# Mutations in a minibinder against a DUF995 domain-containing protein from Paracoccaceae

Target sequence: MLRSACTSPTKFIISAAVGLFFVSSPVSAQEFMTQAELLATIPGRTIQAKTDKGVPWAQAYSAGKKKGNIAVNFNGEMLKSKWYVKDDQWCEDWGDGKACWDVERVDANSLRMYENGKPKKNLWKLK

Starting minibinder: MSREEAKKEFEEALKEYEEAAEEVRKKLEEKGDEEKLRIFEELADNIEDSIPAANGMDHISPKSKYILLARLLRRYTRELKALVE

Folding the sequences together gives this model.
Amino acid sequence: MLRSACTSPTKFIISAAVGLFFVSSPVSAQEFMTQAELLATIPGRTIQAKTDKGVPWAQAYSAGKKKGNIAVNFNGEMLKSKWYVKDDQWCEDWGDGKACWDVERVDANSLRMYENGKPKKNLWKLK
Amino acid sequence: MSREEAKKEFEEALKEYEEAAEEVRKKLEEKGDEEKLRIFEELADNIEDSIPAANGMDHISPKSKYILLARLLRRYTRELKALVE
Repeated sequence: MLRSACTSPTKFIISAAVGLFFVSSPVSAQEFMTQAELLATIPGRTIQAKTDKGVPWAQAYSAGKKKGNIAVNFNGEMLKSKWYVKDDQWCEDWGDGKACWDVERVDANSLRMYENGKPKKNLWKLK
Repeated sequence: MSREEAKKEFEEALKEYEEAAEEVRKKLEEKGDEEKLRIFEELADNIEDSIPAANGMDHISPKSKYILLARLLRRYTRELKALVE
């Protein structure tokens, strides 16, 4: 039937593009959040977690356009820092260096941070 | 403050805590103060668990961890000493 000919060129183009994707260097499967997604997700929220020994801590992120403040409470002791976004990375400045991470959304309220392509141990649980 | 200075502060605070804890425990045992010994043990467990647990804050820089831990240790040292003062 002649209907298949009209579809074949599109399929071949799509298949060729897909084949190029399959032939090109291995694609990292992680879908990292864009700058817009980071800014819609993290500012104004609080991360609550426990350390490996079950000690609770909380980290609050201020609202902000592209930068803001961080407040941490660990066992009653407070620290302050700053957050900002750079390209599609979430960045924090903790005084002895700046760190930027790629971020994977694991579910609606859970994030996984990647440093130098390696996932960090603990998920961020947003509240 | 540098990371190295913060590490030194943490190490000094830990040593001060360990010395104070040993001295306070001995004094409370000599007095036979079972209520304050129980309070001492709760404080000691809390701070000593917090030290290795700081590894769970893997997004916070080592310098900031040293600063936070030194503050915790010095606060707990003061609380321990208050048990016998």

No experimental data underlie the structures or binding outcomes described here; both are predictions.

## A54I/L72V

In essence, A54I/L72V pushed predicted binding upward, and this mutant replaced the starting design as the reference, the best design so far. In the binder's second helix, Ala54 had made no steady contact, whereas Ile54 reached target Phe74. In the third helix, shortening Leu72 to valine gave up target Phe74 and Asn75 but kept Glu77. Binder Asp49 also gained hydrogen bonds to target Thr51 and the Lys53 backbone. Covering the Phe74 ring with isoleucine plausibly helped, although neither mutation was tested alone.

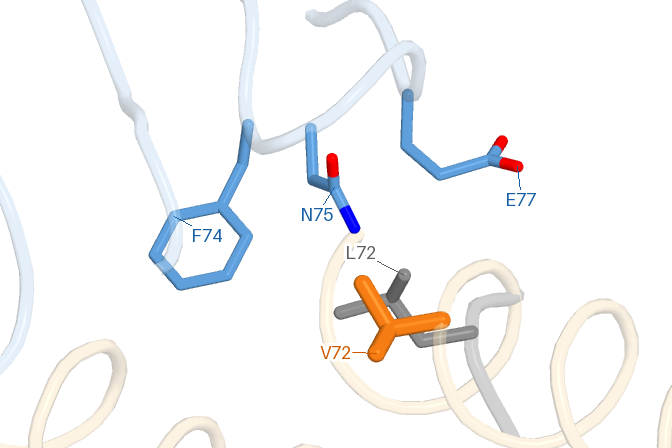
L72V is shown with target Phe74, Asn75 and Glu77, with the old side chain in gray, the new one in orange and target residues in blue. Dashes in these pictures mark polar contacts in a single prediction; the description keeps to bonds found in a majority of the models.

## R3Q/S61I

Relative to the reference, R3Q/S61I made the predicted interaction much weaker. Binder Arg3, in the first helix, had grazed target Asp96, while Ser61, in the loop between the second and third helices, had rested against target Trp94. The mutant could not be placed reliably on the target. A branched, nonpolar side chain may have been too large for the serine's site, but the lost positive charge could also have mattered.

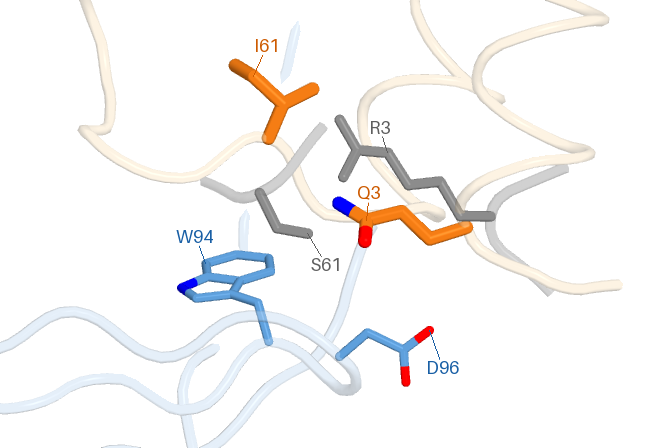
S61I and R3Q are shown with target Trp94 and Asp96.

## R3E/K63D

R3E/K63D appeared strongly unfavorable to predicted binding when placed in the reference. Binder Arg3 and Lys63, the latter early in the third helix, had both lain beside target Asp96. No dependable complex emerged for the mutant. Reversing both charges beside an aspartate probably turned attraction into repulsion.

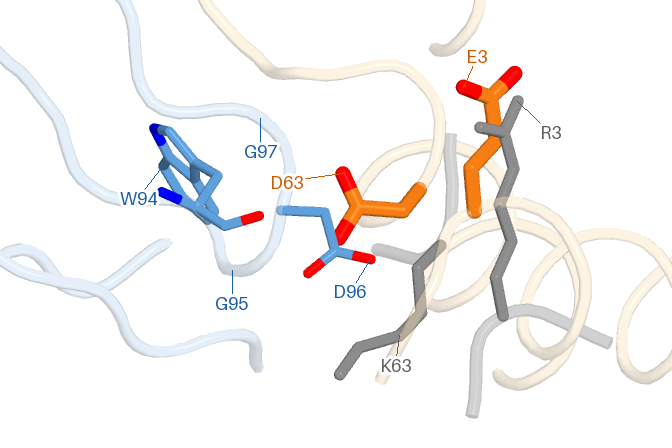
K63D and R3E are shown with target Trp94, Gly95, Asp96 and Gly97.

## S50D/R75K

S50D/R75K pushed predicted binding downward. In the binder's second helix, Asp50 kept the serine's contact with target Phe74 and added a hydrogen bond to Asn75. In the third helix, Lys75 kept the arginine's bond to the target Asn75 backbone and added one to its side chain, but lost the salt bridge with Glu77. Binder Asp49 also lost its bonds to target Thr51 and Lys53. These losses may have outweighed the new hydrogen bonds.

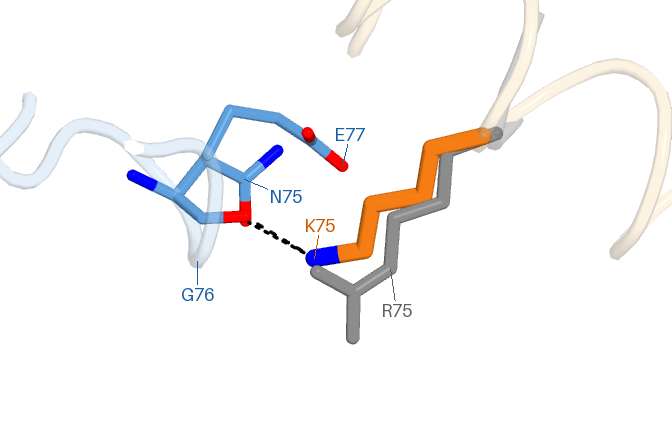
R75K is shown with target Asn75, Gly76 and Glu77.

## N46L/R71K

Compared with the reference, N46L/R71K strengthened the predicted interaction, and both mutations were carried forward. In the second helix, Asn46 had lain against target Val55, whereas Leu46 only brushed Val55 and Lys53. In the third, Lys71 stayed against target Glu77 but lost the arginine's hydrogen bond to the Met78 backbone. Binder Val72 gained contact with target Phe74. These small changes did not clearly explain the improvement.

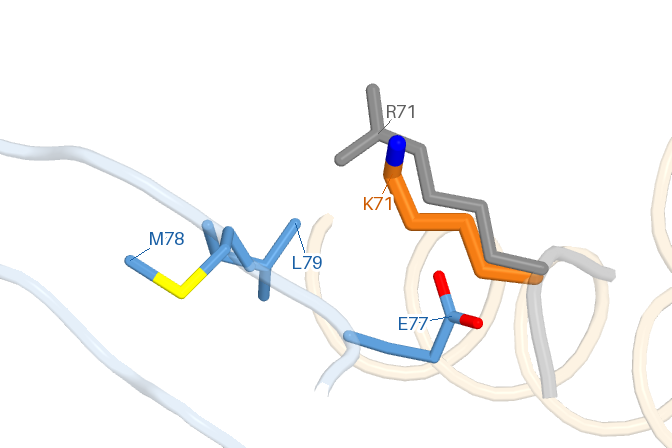
R71K is shown with target Glu77, Met78 and Leu79.

## S61I/K71R

Introduced into the reference, S61I/K71R seemed highly detrimental to predicted binding. Binder Ser61 had touched target Trp94 and hydrogen-bonded to Asp96, and Lys71 had lain against Glu77. The mutant's position on the target was uncertain. Because earlier designs had accommodated Arg71, and both mutants containing S61I fared badly, suspicion fell on the isoleucine, which is bulkier than serine and lacks its hydroxyl.

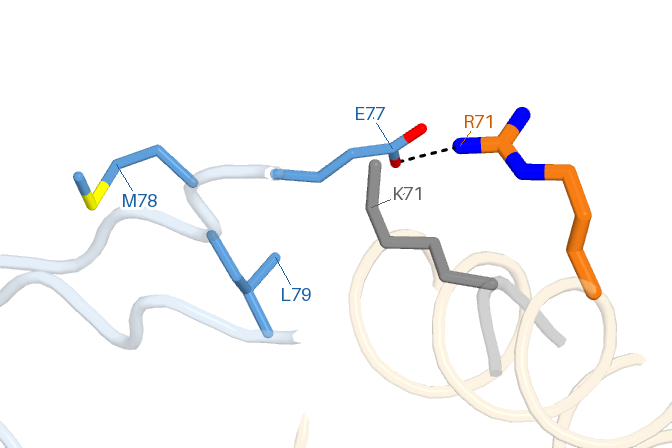
K71R is shown with target Glu77, Met78 and Leu79.

## I60L/R75D

I60L/R75D drove predicted binding sharply downward. Ile60, in the binder's loop, had rested on target Trp94, while binder Arg75 had engaged the target Asn75 backbone and Glu77. No trustworthy binding mode was obtained. Leucine changed only the branching at position 60, whereas aspartate put a negative charge near a glutamate, making it the likelier, though unproven, cause.

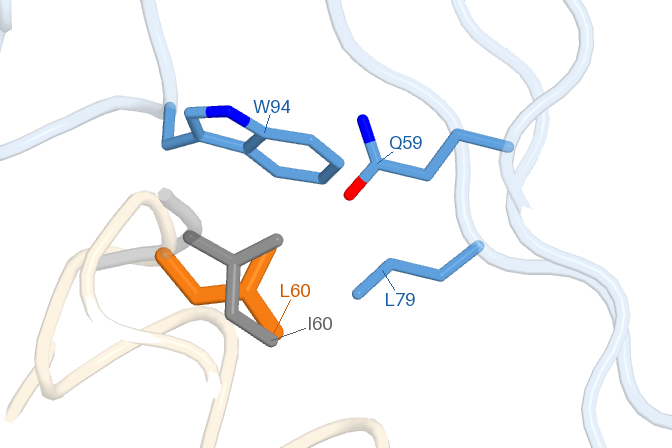
I60L is shown with target Gln59, Leu79 and Trp94.

## K71N/R75Y

Relative to the reference, K71N/R75Y greatly weakened the predicted interaction, leaving no reliable model of the complex. Binder Lys71 and Arg75, one helical turn apart, had both contacted target Glu77, and Arg75 had also bonded to the Asn75 backbone. Removing both long, positive side chains presumably left the glutamate without a complementary surface.

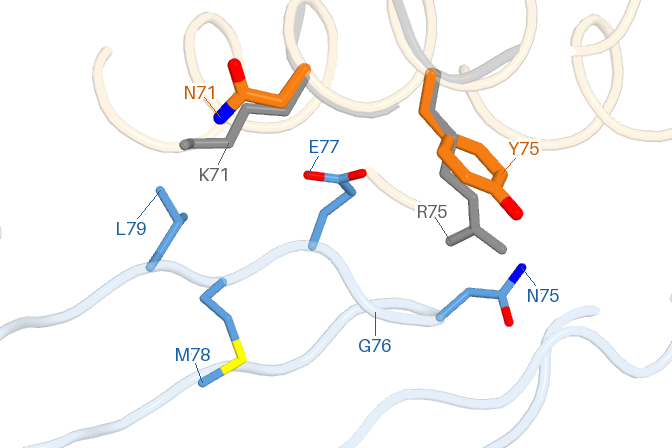
R75Y and K71N are shown with target Asn75, Gly76, Glu77, Met78 and Leu79, with the mutant laid onto the earlier design's pose.

## I60A/P62E

I60A/P62E appeared very unfavorable to predicted binding in the reference. Where binder Ile60 had sat against target Trp94, alanine scarcely reached it. At the start of the third helix, Pro62 had grazed target Asp96, while Glu62 made no steady contact, and neighboring Lys63 lost its backbone hydrogen bond to Asp96. Reduced cover of the tryptophan, an acid near Asp96 and the loss of proline's rigidity could each have contributed.

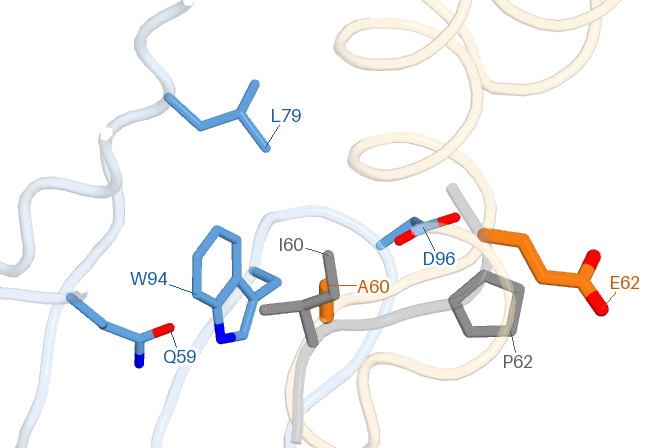
I60A and P62E are shown with target Gln59, Leu79, Trp94 and Asp96.

## L46E/D49N

L46E/D49N pushed predicted binding far downward. In the second helix, Glu46 lost the leucine's light contacts with target Lys53 and Val55. Binder Asp49 had hydrogen-bonded to target Thr51 and the backbones of Asp52 and Lys53, whereas Asn49 held no steady contact. Binder Asp58 also lost bonds to target Lys120 and Asn122. A carboxylate accepts hydrogen bonds more strongly than an amide, which may have made Asp49 worthwhile despite the like charge of target Asp52.

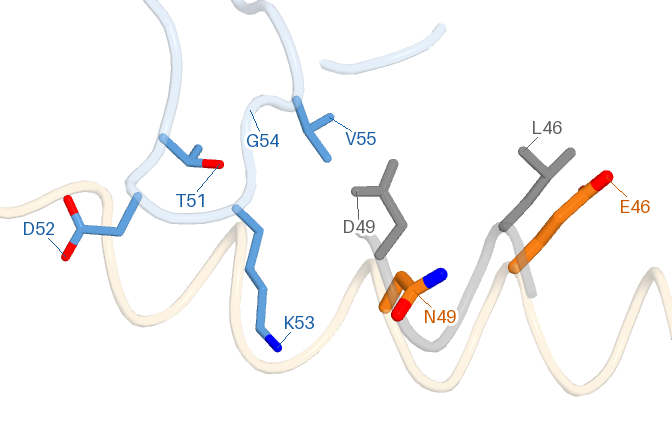
D49N and L46E are shown with target Thr51, Asp52, Lys53, Gly54 and Val55.

## L68M/R75W

Compared with the reference, L68M/R75W made the predicted interaction far weaker. In the third helix, Leu68 had nestled among target Phe74, Glu77 and Leu79, and Arg75 had met Asn75 and Glu77. The mutant had no well-defined placement. Methionine preserved the nonpolar character of position 68, so a bulky, neutral tryptophan at a polar site seemed the more probable difficulty, though the two effects were not separated.

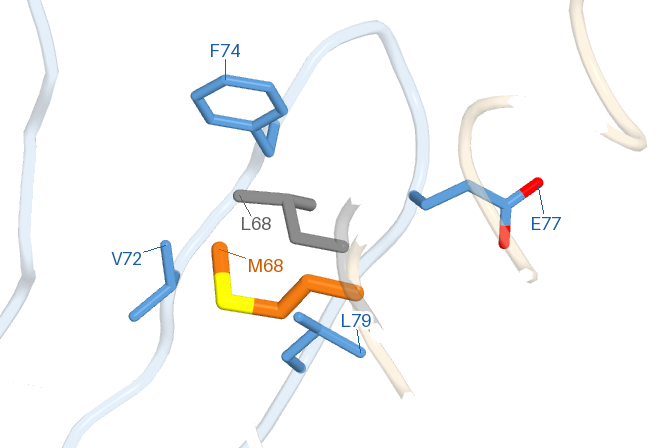
L68M is shown with target Val72, Phe74, Glu77 and Leu79.

## A53E/S64A

A53E/S64A seemed favorable to predicted binding, and this mutant became the reference. In the second helix, Ala53 had touched target Thr51 and Phe74; Glu53 kept both and reached Trp57, forming a hydrogen bond with it. In the third helix, Ala64 lay against target Trp94 as the serine had. Binder His59 also gained contact with target Ile47. Glutamate plausibly suited its site by offering a nonpolar stem and an acceptor for the indole NH, although its contribution was not isolated.

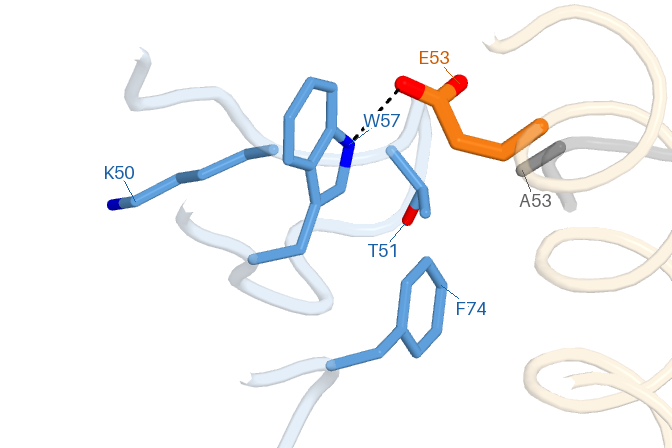
A53E is shown with target Lys50, Thr51, Trp57 and Phe74.

## R3N/V72I

R3N/V72I moved predicted binding downward. Binder Asn3 skimmed target Asp96 much as the arginine had. Binder Ile72 kept the valine's contact with target Glu77 and added Phe74, which binder Met57 now also touched. The added contacts did not account for the decline; the lost charge near Asp96 or crowding at position 72 were possible explanations.

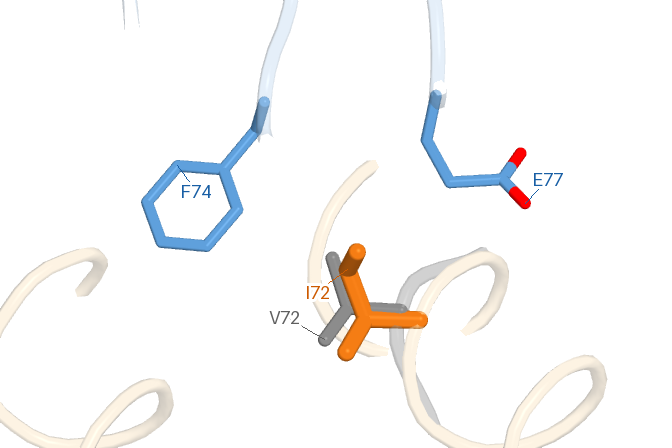
V72I is shown with target Phe74 and Glu77.

## P52L/I67E

Relative to the reference, P52L/I67E made the predicted interaction stronger, and both mutations were retained. Neither proline nor leucine at binder position 52 made steady contact, and Glu67, in the third helix, touched target Leu79 as the isoleucine had. Elsewhere, binder Arg3 settled against target Asp96, while Lys63 gained contact with Gly95 and a hydrogen bond to the Trp94 backbone. Any benefit was probably indirect, perhaps from removing a proline from the second helix.

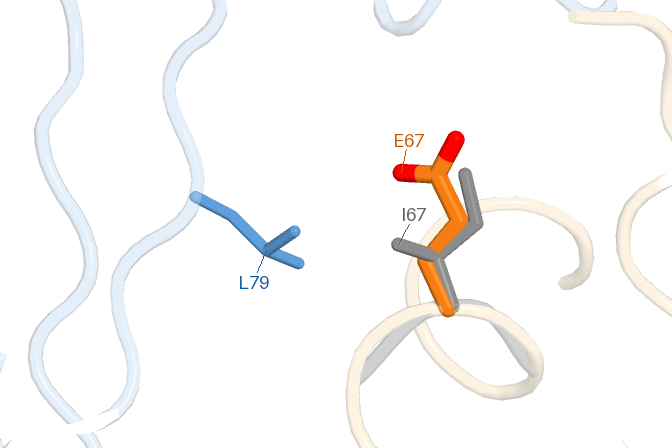
I67E is shown with target Leu79.

## D49L/E53R

Placed in the reference, D49L/E53R appeared strongly unfavorable to predicted binding. Binder Leu49 lost all the aspartate's contacts with target Thr51, Asp52 and Lys53. Binder Arg53 kept target Phe74 and touched Val55, but lost the glutamate's contacts with Thr51 and Trp57. The binder shifted, and its Gly56 and Asp58 lost bonds to target Asn122 and Lys121, respectively. The two carboxylates had probably helped hold the second helix in register.

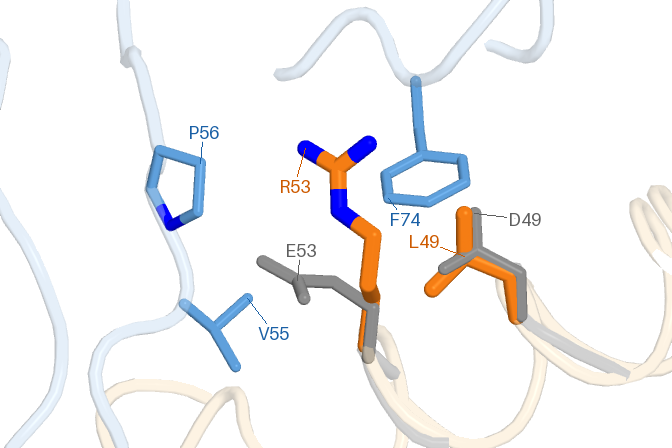
E53R and D49L are shown with target Val55, Pro56 and Phe74, with the old binder laid onto the new pose.

## E53L/H59Y

E53L/H59Y pushed predicted binding steeply downward. Binder Leu53 kept the glutamate's contacts with target Thr51, Trp57 and Phe74, but could not hydrogen-bond to Trp57. In the loop, His59 had fitted among target Ile47, Trp57, Gln59 and Trp124, hydrogen-bonding to Gln59; Tyr59 touched only Trp101 and Trp124. The larger ring may not have fitted the histidine's site, although both mutations removed hydrogen bonds.

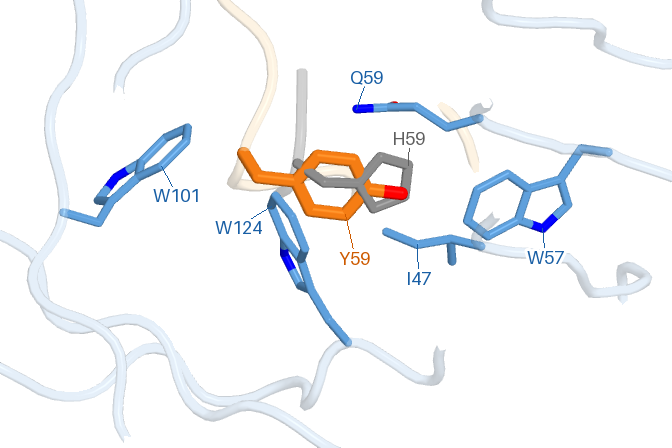
H59Y is shown with target Ile47, Trp57, Gln59, Trp101 and Trp124.

## R3N/R75P

Compared with the reference, R3N/R75P weakened the predicted interaction considerably. Binder Asn3 still touched target Asp96, but without the arginine's salt bridge. Binder Pro75 lost the hydrogen bond to the target Asn75 backbone and only just reached Glu77, and the loop's contacts with target Ile47, Gln59 and Lys120 also thinned. Since R3N had accompanied a milder decline earlier, proline probably added to the damage, perhaps by distorting the third helix.

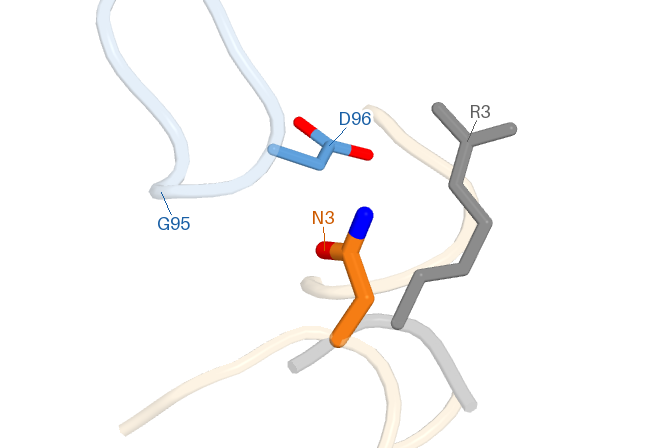
R3N is shown with target Gly95 and Asp96.

## The final design

The best design overall carried N46L/P52L/A53E/A54I/S64A/I67E/R71K/L72V. It was predicted to bind far better than the starting design, with a confidently modelled interface.

Final minibinder: MSREEAKKEFEEALKEYEEAAEEVRKKLEEKGDEEKLRIFEELADLIEDSILEINGMDHISPKAKYELLAKVLRRYTRELKALVE

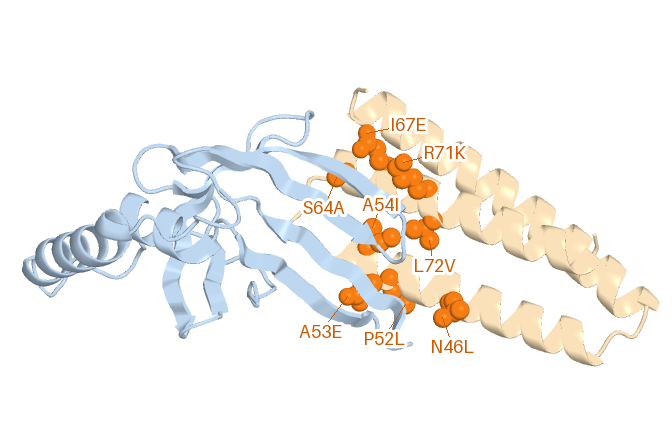
The whole final complex is shown with the target in pale blue, the binder in pale orange and side chains that differ from the start as orange spheres.

## What the predictions favored at this target

The predictions favored nonpolar cover for the target's aromatic residues: binder Ile54, Met57, Leu68 and Val72 around Phe74, and Ile60 and Ala64 against Trp94. They also favored precise hydrogen bonding, with binder Asp49 at target Thr51, Asp52 and Lys53, and Glu53 at Trp57. In the loop, binder Gly56 and Asp58 engaged the target segment from Lys120 to Asn122, His59 bonded to Gln59, and the small, polar Ser61 bonded to Asp96.

Positive side chains were preferred beside the target's acids, namely binder Arg3 and Lys63 near Asp96, and Lys71 and Arg75 near Glu77. Every mutant that replaced Arg3 or Arg75 was predicted to bind worse, even with lysine at position 75.

The changes to avoid, by these predictions, were acids facing target Asp96 or Glu77, loss of the binder's carboxylates at 49 and 53, larger residues at 59 or 61, and a truncated side chain at 60. Because mutations always came in pairs, each preference for a single position remained an inference.